# Recognition of a UPF0033 protein by a nanobody

The target was a small UPF0033 domain-containing protein from Spirochaetaceae.

Target sequence: MSKTDIQSNKTLELRDEVCPFTLAKSQQGLQELENGQILEVHLGNSESAANVPRSLDLEGHKVLSVDKLGRGHWKVLIEKAE

Starting nanobody sequence: QVQLVESGGGLVQAGGSLRLSCAASRSDFSDLDVGWYRQAPGKQRELVADIDSDGDTYYADSVKGRFTIARDNAKNTAYLQMNSLKPEDTAVYYCNAFKPGSPPSFLWGQGTQVTVSS

Co-folded model of the target and the binder:
């Protein structure tokens, strides 16, 4: 059961973005989804890679994974919840 | 069960200092990223400072040069030293511990009030 096998419904490329835009854009992406759908977000700095999943978890969404794929590259999978 | 306990909040005059503590009862504390967030009335909870498991730090622009985050892994505790406090720093401050993974691990404290009077 590898998280790399999960298919996302929407993907955001945010590696060149910084706070607060990375969080705001991720929140906007989730608003465009239905409950149970999966947002995939690509982030370029460690503070966004912590802040985006922390904030979305606080909002009630289910963070499925936070994985560092390489230098300057994190991938976050979030399942939209109520 | 694992908990985060914040302490050190209070009422302080502008220009003053406070030191917040975040104590964890987790044996894997050294593997955790620890962040301080704050939430003022009517605003979203925002990241103030972060220290990762390697000791690398991040600060929001609004607090750079005034706040310092540190960790003491032997005591399972992180600290936020807040100097040159301003009324706009007034908020409830929350500690968060975070570990990347599938799924990631999140722990939030209950918060400590910081009030800066002019």
């Amino acid at each position: 059961m590898s998280k790399t096998d999960i298919q996302s419904n929407k993907t955001l490329e945010l590696r060149d973005e910084v706070c607060p835009f990375t969080l705001a854009k991720s929140q906007q992406g989730l608003q465009e989804l239905e409950n149970g759908q999966i947002l995939e977000v690509h982030l370029g700095n460690s503070e966004s890679a912590a802040n985006v999943p922390r904030s979305l978890d606080l909002e009630g969404h289910k963070v499925l994974s936070v994985d560092k794929l390489g230098r300057g590259h994190w991938k976050v999978l979030i399942e939209k919840a109520e | 069960q694992v908990q985060l306990v914040e302490s050190g909040g209070g009422l302080v005059q502008a220009g003053g200092s406070l030191r917040l503590s975040c104590a964890a009862s987790r044996s894997d504390f050294s593997d955790l990223d620890v962040g301080w967030y704050r939430q003022a009335p009517g605003k979203q909870r925002e990241l103030v400072a972060d220290i990762d498991s390697d000791g690398d730090t991040y600060y929001a622009d609004s607090v750079k040069g005034r706040f310092t985050i540190a960790r003491d892994n032997a005591k399972n505790t992180a600290y936020l030293q807040m100097n040159s406090l301003k009324p706009e720093d007034t908020a409830v401050y929350y500690c968060n511990a975070f570990k990347p993974g599938s799924p990631p691990s999140f722990l939030w404290g209950q918060g400590t009030q910081v009030t800066v009077s002019s």

The site on the target comprised a helical face running from Ser46 to Leu58, a neighboring strand from Val63 to Asp67, and the outlying Lys3 and Cys19. Numbering is sequential along each chain and follows no antibody scheme. All structures and binding outcomes were computational estimates, and none was measured.

## 1. P104M

Pro104, in the binder's CDR3 loop, rested on target Val63, Ser65 and Val66. Following P104M, the binder was predicted to bind far less tightly than the starting design, which remained the current lead. The variant could not be placed reliably. Proline's compact, rigid ring may have fitted the loop to the strand.

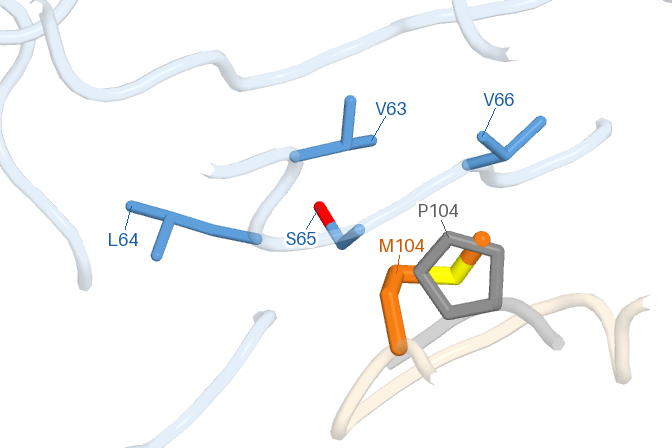
P104M beside target Val63 to Val66, with the old side chain gray, the new one orange and target residues blue. Here and below, any dashes link polar atoms that lie close in one sampled model; a bond that most other predictions lack is treated as absent in the text.

## 2. P103I

The binder's Pro103 only grazed target Val63 and Leu64. With P103I, the modelled complex seemed much more loosely bound, and the change was dropped. No dependable arrangement emerged. Such light contacts hardly explained the loss, suggesting that this proline mattered for loop shape.

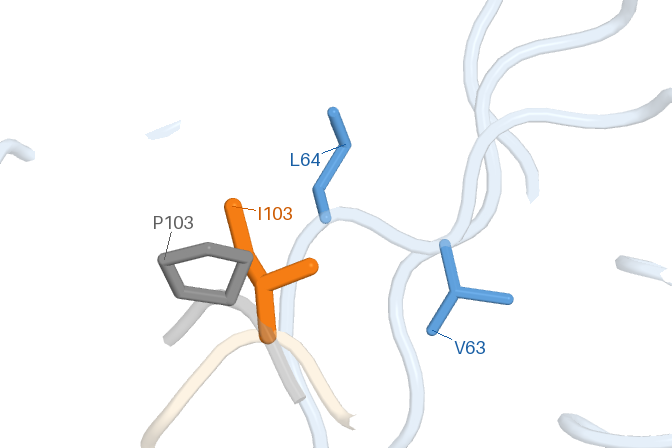
P103I beside target Val63 and Leu64.

## 3. D28I and F98E

In the binder, Asp28 of CDR1 had no lasting target contact, while Phe98 of CDR3 lay against target Ala50, Pro53, Arg54 and Val66. The double variant, set against the current lead, was a far weaker binder by prediction and was discarded. Its placement was uncertain. Burying a carboxylate on a largely nonpolar patch was plausibly costly, but neither change was tested alone.

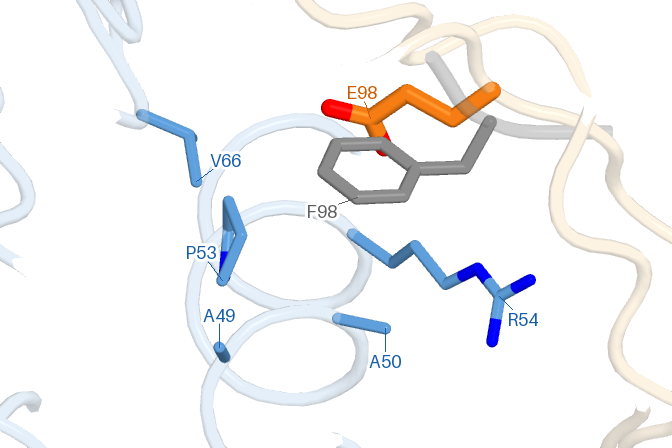
F98E laid onto the earlier design's pose, with target Ala49, Ala50, Pro53, Arg54 and Val66.

## 4. F106R

Phe106 of the binder's CDR3 touched target Pro53, Arg54, Asp57 and Val63. For F106R, the computed binding verdict was strongly unfavorable, and phenylalanine stayed. No trustworthy geometry was found. Although target Asp57 offered an opposite charge, arginine probably sacrificed nonpolar packing and may have been repelled by target Arg54.

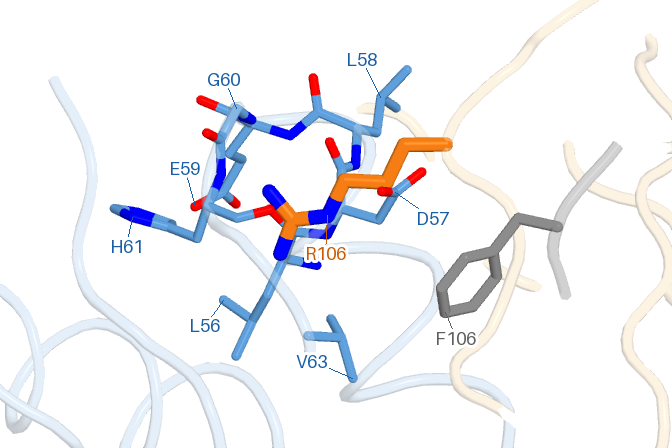
F106R laid onto the earlier design's pose, with target Leu56 to His61 and Val63.

## 5. F98A

This step removed the binder's Phe98 ring, which spanned the target's helix and strand. Predicted affinity roughly matched that of the current lead, which was retained. Ala98 touched only target Arg54, while binder Trp108 gained contact with target Leu58. Either the ring contributed less than its contacts implied, or the new packing compensated.

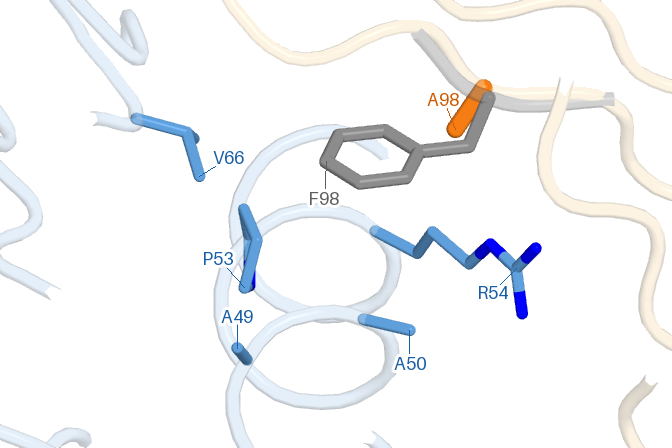
F98A with target Ala49, Ala50, Pro53, Arg54 and Val66.

## 6. V34K and F106Y

Binder Val34, in CDR1, brushed target Arg54, and binder Phe106 covered the patch around target Pro53 and Val63. Following V34K and F106Y, the binder was expected to bind less tightly, so neither was kept. Lys34 still skimmed Arg54, Tyr106 held its helix contacts but lost Val63, and binder Trp108 gained target Leu58. Either the added hydroxyl or a positive charge near Arg54 could have been responsible.

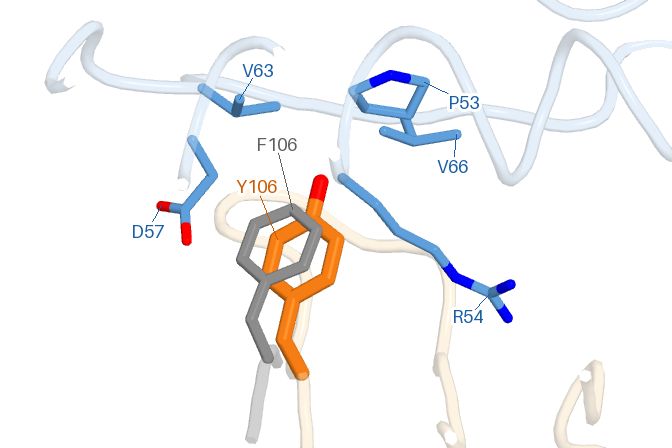
F106Y with target Pro53, Arg54, Asp57, Val63 and Val66.

## 7. N96F

Asn96, at the base of the binder's CDR3, lay against target Arg54 and hydrogen-bonded to it. With N96F, the predicted complex seemed far more loosely bound, and the change was rejected. The binding mode was unresolved. A phenyl ring could not supply that hydrogen bond and may also have crowded the arginine.

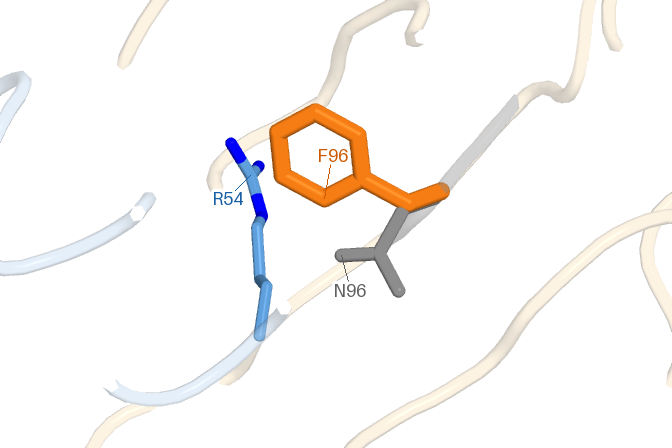
N96F laid onto the earlier design's pose, with target Arg54.

## 8. F98W and P104T

Binder Phe98 and Pro104 shared target Val66, the former also meeting the helix and the latter following the strand. Set against the current lead, the F98W and P104T variant was computed to be a much weaker binder and was set aside. It had no reliable orientation. Extra bulk, a loosened loop or both might have been the cause.

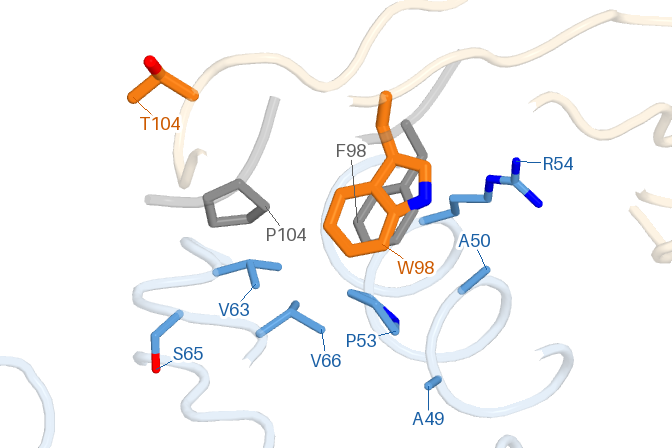
F98W and P104T laid onto the earlier design's pose, with target residues including Pro53, Arg54, Val63 and Val66.

## 9. F98W

Here the binder's Phe98, between target Ala50, Pro53, Arg54 and Val66, became tryptophan with no accompanying change. The predicted verdict on binding was strongly unfavorable, and the current lead stood. Again no convincing complex formed. Since alanine had been tolerated, the indole was probably too large for the space.

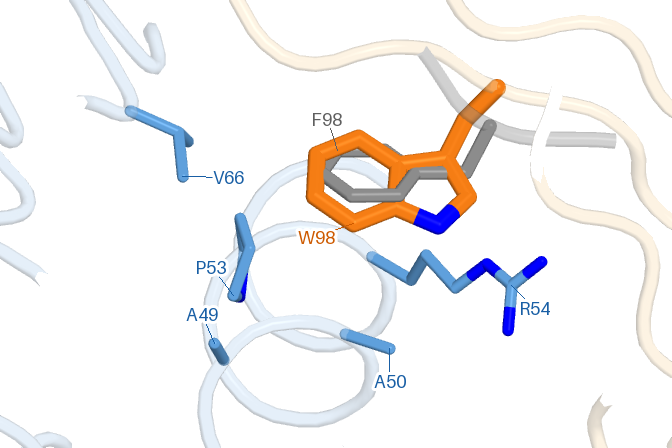
F98W with target Ala49, Ala50, Pro53, Arg54 and Val66.

## 10. P104T and F106N

Binder Pro104 and Phe106 both met target Val63, together covering ground from strand to helix. Under P104T and F106N, computed affinity fell sharply relative to the current lead, and both were abandoned. New contacts could not be assigned with confidence. Two polar substitutions likely eroded a nonpolar surface, though their separate effects were unknown.

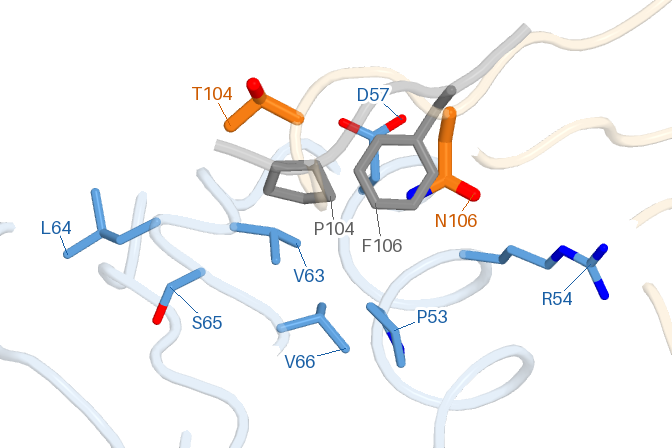
P104T and F106N laid onto the earlier design's pose, with target Pro53, Arg54, Asp57 and Val63 to Val66.

## 11. S102H

Ser102 of the binder's CDR3 touched target Ser65 and hydrogen-bonded to target Asp67. Following S102H, the binder was predicted to bind more tightly and became the current lead. His102 preserved both interactions and also leaned against Asp67. The imidazole apparently added contact surface while still offering the carboxylate a hydrogen bond.

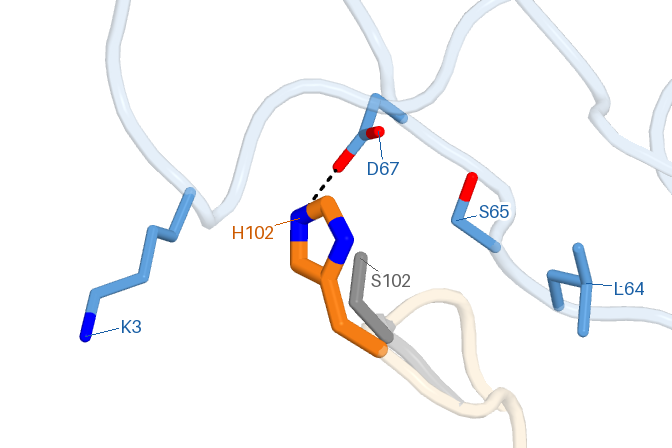
S102H with target Lys3, Leu64, Ser65 and Asp67.

## 12. Y58R

In the current lead, Tyr58 of CDR2 rested on target Cys19 and Glu47. With Y58R, the modelled complex seemed much more loosely bound, and tyrosine was retained. Arg58 touched target Ser46 and Glu47 and hydrogen-bonded to Ser46, while binder Asp52 lost its own bond to that serine. Arginine thus seemed merely to exchange one hydrogen bond for another, giving up Cys19 without gaining a salt bridge to Glu47.

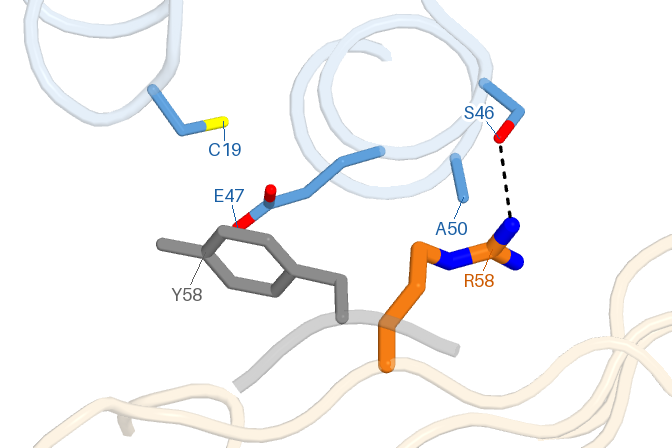
Y58R with target Cys19, Ser46, Glu47 and Ala50.

## 13. D33S and V34I

In the binder's CDR1, Asp33 made a backbone hydrogen bond to target Arg54, which Val34 only brushed. The D33S and V34I variant was a stronger predicted binder than the current lead and replaced it. Ser33 kept the backbone bond and Ile34 remained marginal, so the contacts did not explain the gain. Better packing within the binder was possible, but neither change could be credited alone.

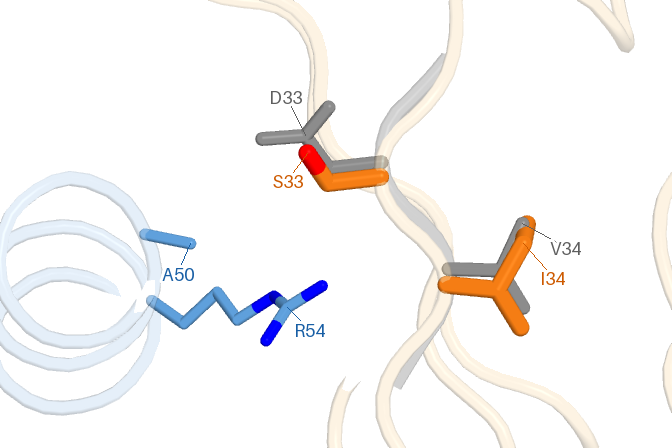
D33S and V34I with target Ala50 and Arg54.

## 14. G35N

Gly35 of the binder's CDR1 made only glancing contact with target Arg54. For G35N, the computed binding verdict was strongly unfavorable, and glycine stayed. Asn35 found no lasting partner, and the binder shifted. Its Ser33, Arg45 and Leu47 lost target Arg54, Leu58 and Asn51, respectively. Binder Leu47 and Asp50 picked up target Glu47 and Ser46, but binder Arg45 approached the like-charged Arg54. The original arrangement probably lacked room for asparagine.

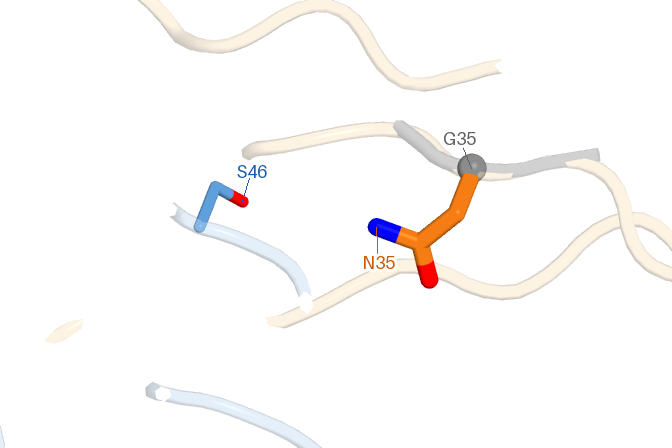
G35N with target Ser46, the old binder laid onto the new pose.

## 15. F106I

Binder Phe106 still lay against target Pro53, Arg54, Asp57 and Val63. With F106I, predicted affinity increased, and the variant became the current lead. Ile106 touched the same residues, so contacts alone gave no explanation. An aromatic ring appeared unnecessary, and a smaller, branched hydrocarbon may have fitted more snugly.

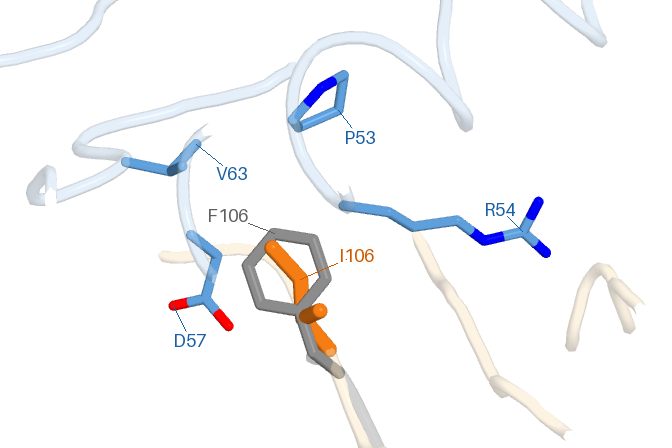
F106I with target Pro53, Arg54, Asp57 and Val63.

## 16. D50L and Y58F

In the binder's CDR2, Asp50 formed a salt bridge with target Arg54, and Tyr58 touched target Cys19 and Glu47. Following D50L and Y58F, the binder was expected to bind far less tightly, and neither change was kept. Phe58 preserved the tyrosine's contacts, whereas Leu50 lay against Glu47, and binder Ser33 gained a hydrogen bond to Arg54. The lost salt bridge was a likely cause, although the two changes were not separated.

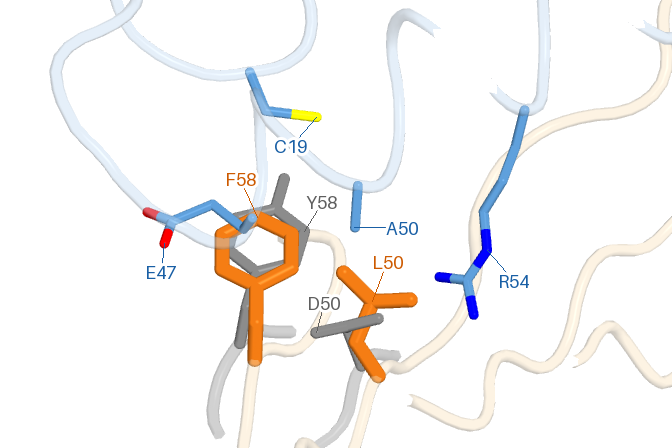
D50L and Y58F with target Cys19, Glu47, Ala50 and Arg54.

## What the target favored

The best design carried D33S, V34I, S102H and F106I. It was predicted to bind far better than the starting nanobody, through a confidently modelled interface.

Final sequence: QVQLVESGGGLVQAGGSLRLSCAASRSDFSDLSIGWYRQAPGKQRELVADIDSDGDTYYADSVKGRFTIARDNAKNTAYLQMNSLKPEDTAVYYCNAFKPGHPPSILWGQGTQVTVSS

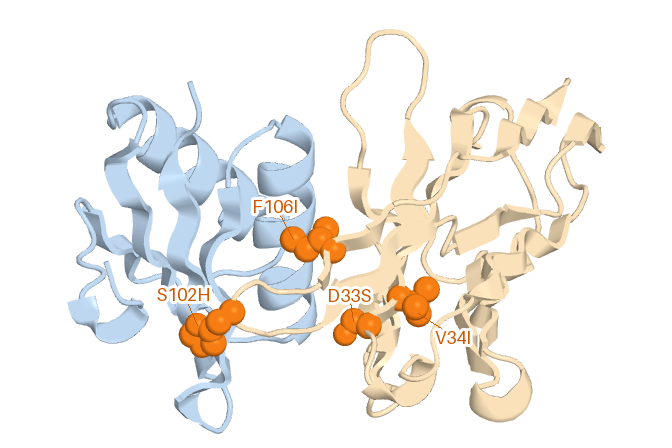
The final complex, with the target pale blue, the binder pale orange and side chains differing from the start as orange spheres.

The predictions favored a binder that enclosed target Arg54, using an acid at position 50, a small hydrogen-bonding amide at 96, the backbone at 33 and the framework rings of Tyr37 and Trp108, with glycine at 35. Nearby, they preferred binder Ser33 and Ile34 as a pair, and tyrosine over arginine at 58.

Along the target strand, they favored a CDR3 with prolines at 103 and 104, a backbone bond from Gly101 to target Val66, and histidine at 102 facing target Asp67. Binder position 106 did best with the branched, nonpolar isoleucine, while 98 accepted phenylalanine or alanine.

They argued against added bulk at binder positions 35, 96 and 98, and against arginine at 106. Less directly, from paired changes, they also discouraged an acid at 98, lysine at 34, polar groups at 106 and removal of the acid at 50.